# Side-chain substitutions in a minibinder against a Morganellaceae fimbrial protein

The surface covered by the binder, on a fimbrial protein from Morganellaceae, consisted of strands and adjoining loops that presented aromatic, aliphatic, small polar and basic side chains. The binder, a 75-residue miniprotein, lay against it with two helices. All structures and effects on binding were computed, and none was measured.

Target sequence: MNKSKYFILPIFLYLLSGTARAVDINIAITGAIYVPPCVVNNNIPIQFSFNQIMTYKVDGQTSAITKNIPITCTYFKGSPYVKVSGIQLAGAPDNVLKVSADSVNSNRFGLALYQGESVDENNPLRLNGSAPRGYAITKGFSNTGQDRSQFTITAVPFKTGTADLSPGNFTASASLSIVYN

Starting binder: DDEEEEEEEEEEDDAQAEFMLQQLMAAISAFQRAFASGSEDAFRLYQEYMAADDAKDAFSEEVQRKRRRRRRRRQ

Here is the predicted structure of the unmutated complex.
Amino acid sequence: MNKSKYFILPIFLYLLSGTARAVDINIAITGAIYVPPCVVNNNIPIQFSFNQIMTYKVDGQTSAITKNIPITCTYFKGSPYVKVSGIQLAGAPDNVLKVSADSVNSNRFGLALYQGESVDENNPLRLNGSAPRGYAITKGFSNTGQDRSQFTITAVPFKTGTADLSPGNFTASASLSIVYN
Amino acid sequence: DDEEEEEEEEEEDDAQAEFMLQQLMAAISAFQRAFASGSEDAFRLYQEYMAADDAKDAFSEEVQRKRRRRRRRRQ
Repeated sequence: MNKSKYFILPIFLYLLSGTARAVDINIAITGAIYVPPCVVNNNIPIQFSFNQIMTYKVDGQTSAITKNIPITCTYFKGSPYVKVSGIQLAGAPDNVLKVSADSVNSNRFGLALYQGESVDENNPLRLNGSAPRGYAITKGFSNTGQDRSQFTITAVPFKTGTADLSPGNFTASASLSIVYN
Repeated sequence: DDEEEEEEEEEEDDAQAEFMLQQLMAAISAFQRAFASGSEDAFRLYQEYMAADDAKDAFSEEVQRKRRRRRRRRQ
């Protein structure tokens, strides 16, 4: 911003670089302040793969898999919240992630998700939730209030109805976001 | 008849939800890369990620509302 009053032109032509009346210049300052979400699993997608299905053991309790997910945050004040974005299995509780559409039994089969190392109905990992934060983390989060932490998830095969499932492979995918609030 | 039509609509809704999930995952990845590198695009990509997240949530809520209304009508 120039605060000069008035200039007198220099005598030499090559010195005429700064002649003008002083004027006020309008300056618009804009910006944004936001809390970035944590980096989840080092930006590697989290994929649930069960290589072999045990059709007689799909009871929402057995054959669980636990994943320990590294979390790195640049803002870590307050409490951690988790949002799992995925497709809920129709007719199932809101913590049941539908397997991919091209998976065997895709309309009847999913993964029930839990916070922590076990199938624990007191600590479900519910899908979706309020944007952008999701749900408060209740279990499985280590090193709260630190830049490097870990979130532990347990997934267990789940089906709707009582009919037998067909044997076969399946996959499930979800987006996981963690942010402090 | 109504059950068969409802099953086809549920399959279409799930396909749309899966497409929106893929778009959201791509938006998250783009934002995380920009944020990690300190790119000037990071905030714009954050806004795109938030918009994709809001769109998916809105669609999911509409689908769940439809399914709840159908269950009540059958009772």

Each variant was made from, and compared with, the best design so far, called the template. Substitutions always refer to the binder.

## 1. F43E and Y46W

In helix 2, F43 rested against target A32 and Y34, and Y46 against the same tyrosine. The pair of substitutions was expected to reduce affinity. The variant could not be placed reliably. A charge beside this largely nonpolar patch may have been costly, although the two changes were not separated.

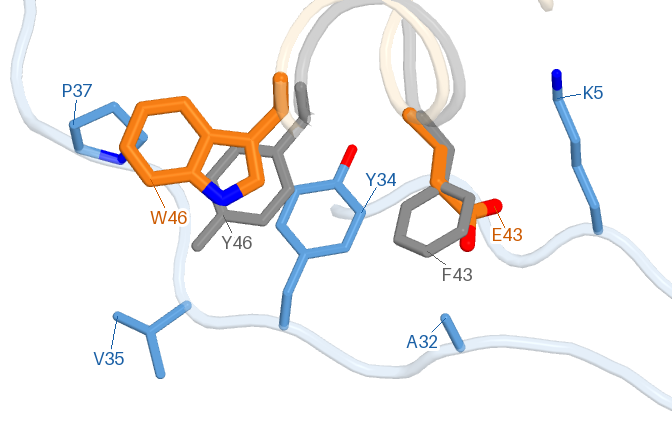
F43E and Y46W near target A32, Y34 and P37, with old side chains gray, new ones orange and target residues blue. Here and below, any dashes link polar atoms that lie close in one sampled model; the text counts only contacts that most of the models share.

## 2. L24I and Q32L

Both helix 1 residues were peripheral: L24 grazed target S85, and Q32 brushed target C38, V39 and N43. Predicted affinity fell sharply. No dependable complex emerged, and such light original contacts did not explain the loss.

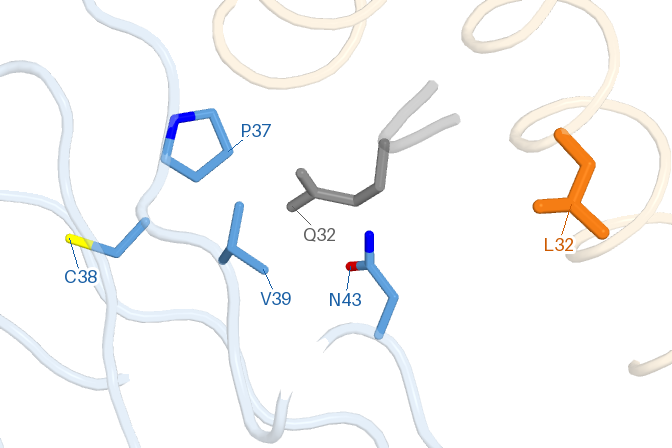
Q32L, overlaid on the template's pose, near target C38, V39 and N43.

## 3. A17V and E18S

A17 and E18, in helix 1, both lay against target I87. This variant was predicted to bind worse, and its position was uncertain. Branched valine may have crowded the isoleucine or strained the helix, or serine may have been too short to reach it.

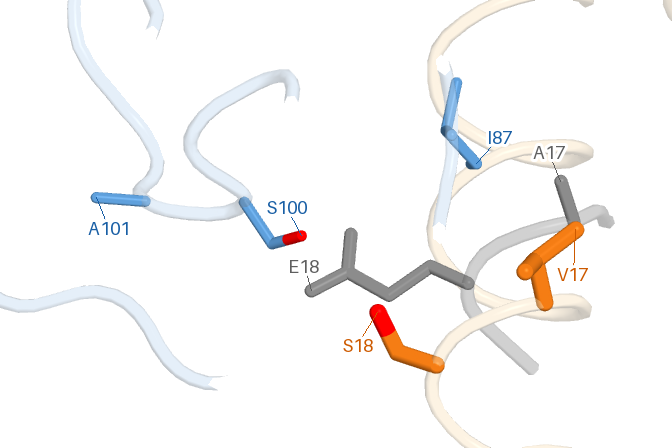
A17V and E18S near target I87, S100 and A101.

## 4. F43Q

Only the ring covering target A32 and Y34 was replaced. The predicted effect was negative, with no well-defined binding mode. Together with variant 1, this suggested that the patch preferred a hydrophobic partner to a polar one, charged or not.

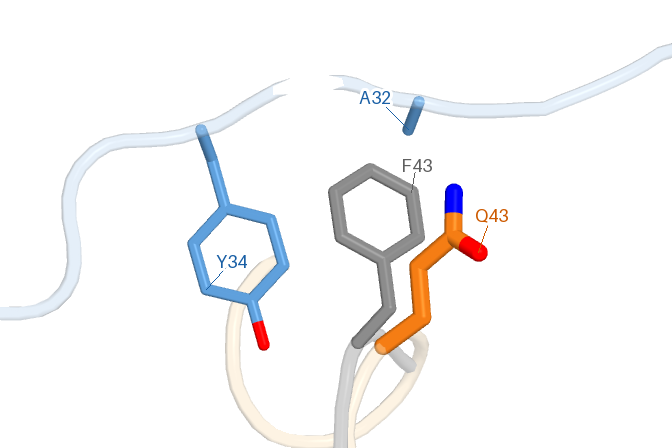
F43Q, overlaid on the template's pose, near target A32 and Y34.

## 5. D14Q and F31L

In helix 1, D14 touched target K98, while F31 sat against target Y34 and P37. The combination was computed to be strongly unfavorable and gave no trustworthy placement. Leucine lacks the flat face that suits tyrosine and proline rings, but removing an acid beside lysine could also have contributed.

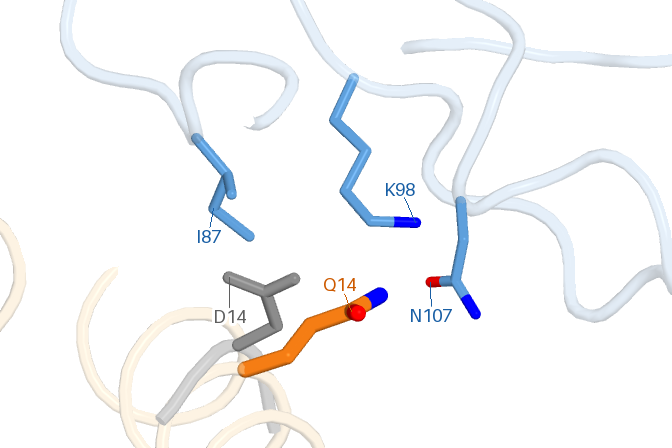
D14Q near target I87, K98 and N107.

## 6. F31L and K56E

The ring beside target Y34 and P37 was again replaced, this time along with helix 2 residue K56, which hydrogen-bonded to the backbone of target G86. Predicted affinity dropped steeply, and the complex was poorly defined. The recurrence cast suspicion on F31L, though glutamate also could not donate lysine's hydrogen bond.

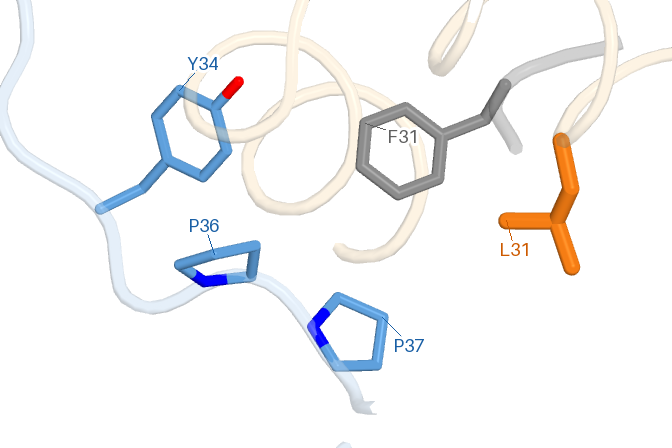
F31L, overlaid on the template's pose, near target Y34, P36 and P37.

## 7. E18V and D54M

E18 leaned on target I87, whereas D54, in helix 2, only skimmed target A131. The variant was predicted to bind much worse and had no reliable orientation. As in variant 3, shortening residue 18 may have removed useful contact, but neither variant isolated it.

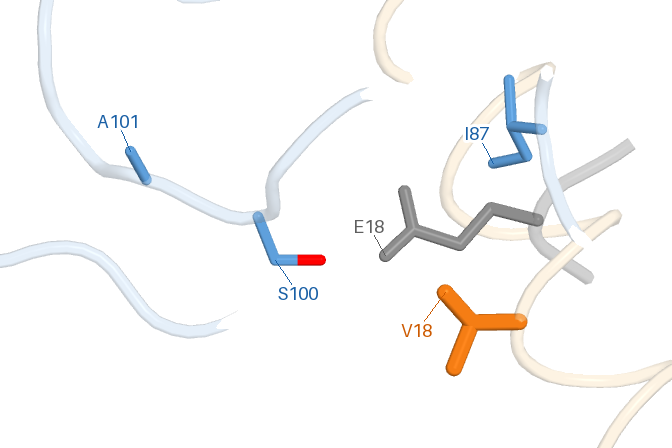
E18V near target I87, S100 and A101.

## 8. Y46F and Q47M

Y46 contacted target Y34, and its neighbor Q47 had no consistent partner. A large negative effect was predicted, and the binder's location was unclear. The original contacts did not reveal why losing a hydroxyl and adding a methionine should matter so much.

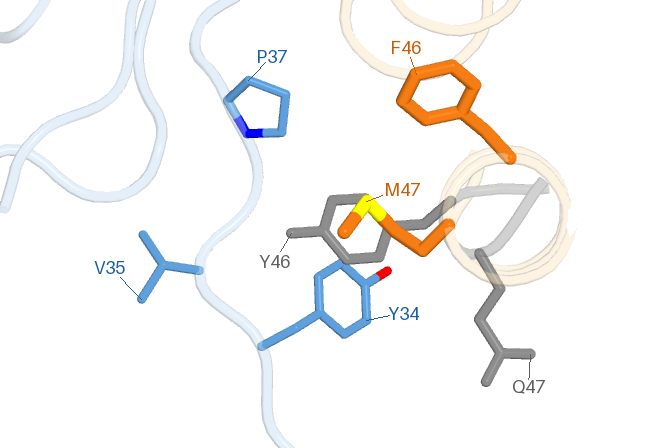
Y46F and Q47M, overlaid on the template's pose, near target Y34, V35 and P37.

## 9. Y46M and D53W

Y46 met target Y34, and D53, further along helix 2, formed a salt bridge with target K83. These changes were expected to reduce affinity greatly. No credible complex resulted. Losing the ring at 46 or forcing a bulky indole against the lysine could each have been responsible.

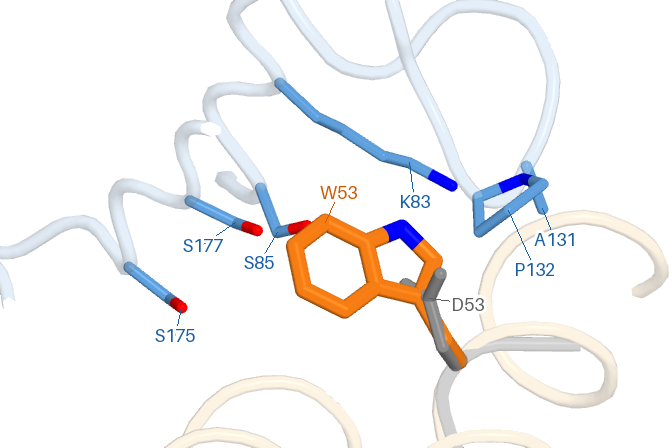
D53W, overlaid on the template's pose, near target K83, S85 and S177.

## 10. Y49W and K56F

Both helix 2 residues made hydrogen bonds, Y49 to target S177 and K56 to the backbone of target G86. Predicted affinity rose markedly, and the variant became the template.

W49 lay against target P37 and S177, and F56 covered target S85 and G86. Binder M50 now met target R133, while D53 gained a salt bridge to that arginine and a hydrogen bond to target S85. Broad rings over small residues probably buried more surface than the old side chains, though the individual contributions were not resolved.

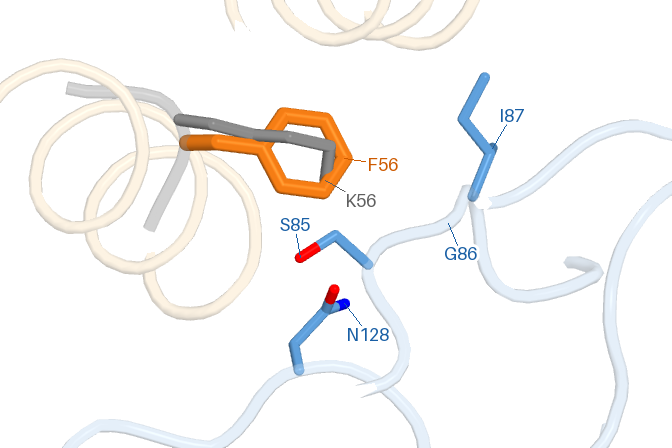
K56F near target S85, G86 and I87.

## 11. M50H and D53Y

M50 rested on target R133; D53 paired with target K83 and R133 and hydrogen-bonded to target S85. The outcome was computed to be highly unfavorable.

H50 had no persistent partner, Y53 merely leaned on K83, and binder W49 lost target S177. A new hydrogen bond from binder E11 to target N107 did not compensate. The rings may have fitted poorly here and displaced helix 2.

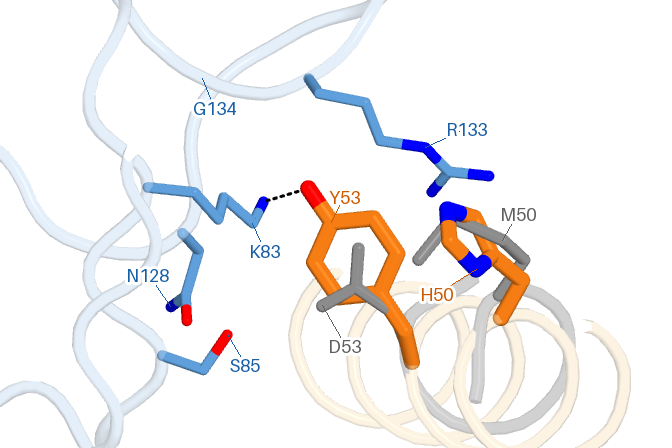
M50H and D53Y near target K83, S85 and R133.

## 12. F56L

The ring over target S85 and G86 was exchanged for a smaller, branched side chain. Predicted affinity fell. L56 only grazed S85, and binder D53 lost its bridge to target R133, although binder Y46 reached target P37. Hydrophobicity alone was apparently insufficient without phenylalanine's reach and flatness.

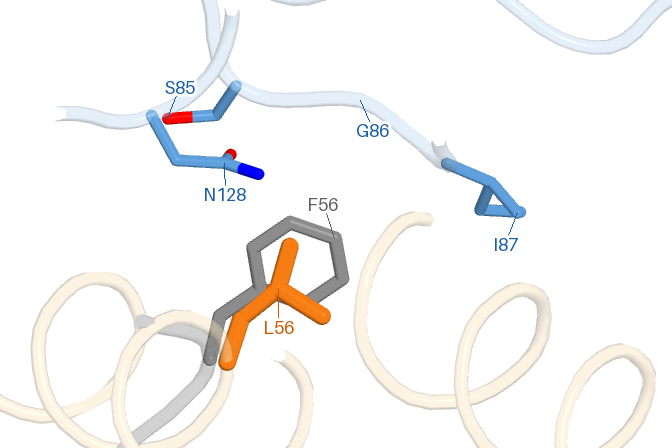
F56L near target S85, G86 and I87.

## 13. S29G

S29, in helix 1, had no lasting contact with the target. Predicted affinity was essentially unchanged, and the template was retained. Glycine likewise made no steady contact, consistent with a position outside the interface. Binder Q64 came to touch target Q88 without evident benefit.

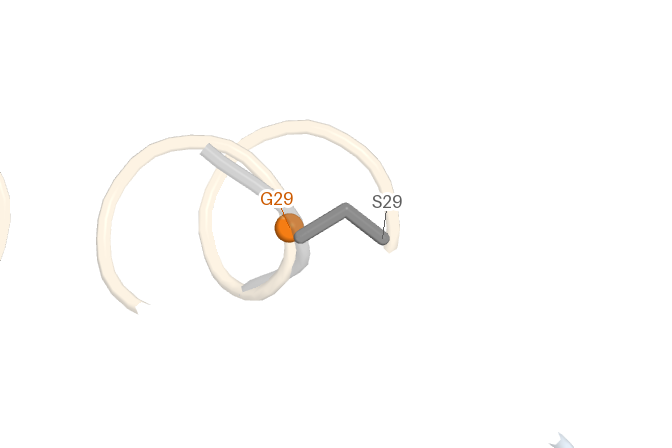
S29G, with no target residue near enough to draw.

## 14. Y46P

Y46 adjoined target Y34 from within helix 2. The variant was predicted to bind far worse. Proline still touched Y34, but binder F43 lost both target A32 and Y34. Lacking a backbone amide hydrogen, proline probably distorted the helix and pulled F43 away.

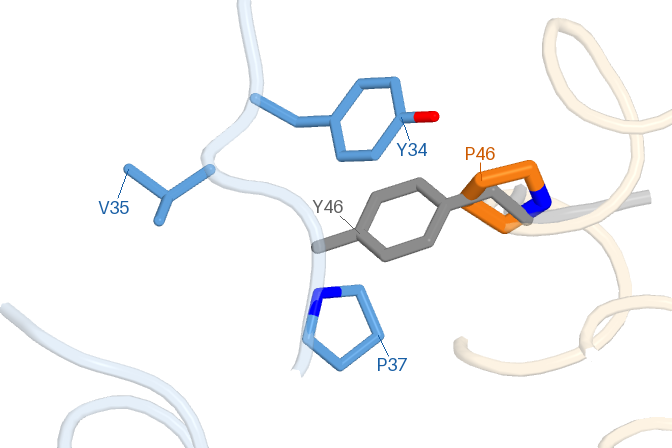
Y46P near target Y34, V35 and P37.

## 15. F35Y and D53A

F35, in helix 1, contacted target P36, and D53 bonded with target K83, S85 and R133. The predicted effect was neutral, so neither substitution was kept.

Y35 preserved the proline contact, A53 had no steady partner, binder M50 left target R133, and binder E11 hydrogen-bonded to target N107. Unless gains elsewhere offset their loss, the bonds of D53 were dispensable. Variants 9 and 11 may therefore have suffered from bulk at 53 or from their accompanying substitutions.

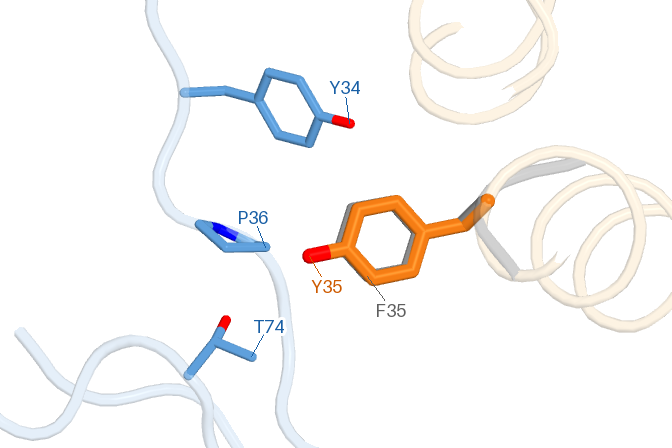
F35Y near target Y34, P36 and T74.

## 16. F56N

A small amide replaced the ring covering target S85 and G86. Predicted affinity declined severely, and no placement was convincing. The order of phenylalanine, leucine, then asparagine suggested that this site rewarded broad nonpolar coverage.

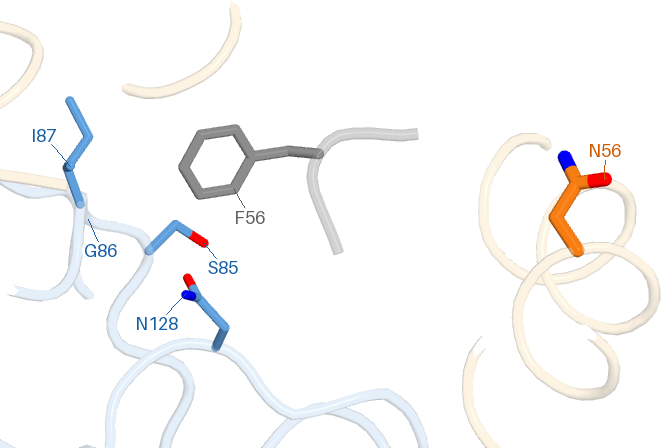
F56N, overlaid on the template's pose, near target S85, G86 and I87.

## 17. F31Y

A hydroxyl was added to the ring beside target Y34 and P37. This was expected to enhance affinity, and it was carried forward.

Y31 kept P37 but left Y34. Binder Y46 also reached P37, and binder R67 hydrogen-bonded to the backbone of target Q88, while M50 and D53 lost target R133. The hydroxyl had no identified partner, so the benefit may have come from a small shift in seating.

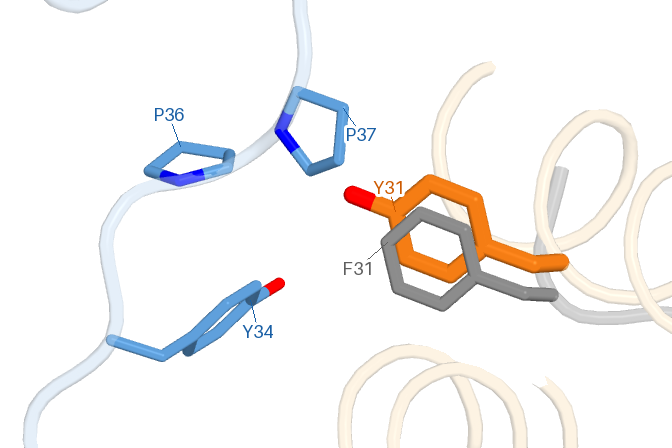
F31Y near target Y34, P36 and P37.

## 18. D14N and Y46W

In this template, D14 formed a salt bridge with target K98, and Y46 touched target Y34 and P37. The pair was computed to be favorable and was adopted.

N14 stayed against K98 without the bridge, and W46 retained both partners. The larger indole plausibly covered them better, though neither change was tested alone. This result also pointed toward F43E as the liability in variant 1, albeit on a different template.

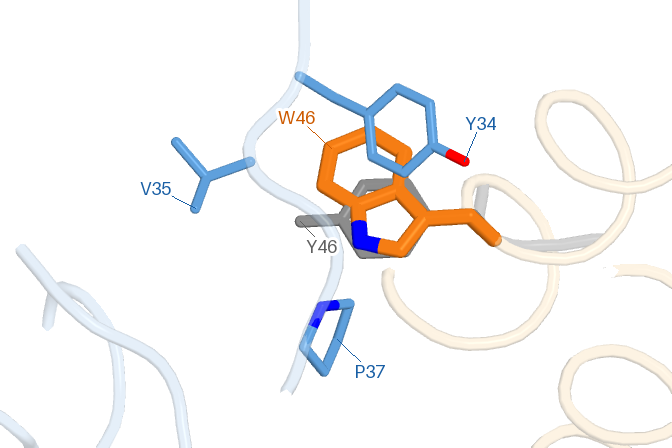
Y46W near target Y34, V35 and P37.

## Final design

Variant 18 was the best overall, carrying D14N, F31Y, Y46W, Y49W and K56F. It was predicted to bind far better than the starting design, with a confidently modelled interface.

Final binder: DDEEEEEEEEEEDNAQAEFMLQQLMAAISAYQRAFASGSEDAFRLWQEWMAADDAFDAFSEEVQRKRRRRRRRRQ

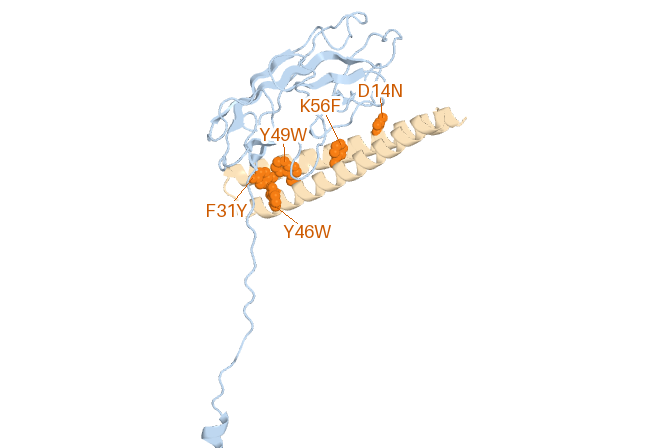
The final complex, with the target pale blue, the binder pale orange and side chains differing from the start as orange spheres.

## What the predictions favored

The predictions favored aromatic binder side chains on two target patches. Around the loop from A32 to P37, these were tyrosine at binder position 31, phenylalanine or tyrosine at 35, phenylalanine at 43, and tryptophan at 46 and 49. Over target S85 and G86, phenylalanine was preferred at 56, with binder L21 alongside. Binder A17 and E18 were best left against target I87.

Binder D53 and D57 complemented target K83, and the final model restored the contacts of M50 and D53 with target R133. However, the salt bridges from positions 14 and 53 appeared less important than the rings.

The predictions argued against polar residues at 43, smaller side chains at 56 and proline at 46. On the weaker evidence of paired substitutions, they also disfavored leucine at 31, short side chains at 18 and bulky rings at 53.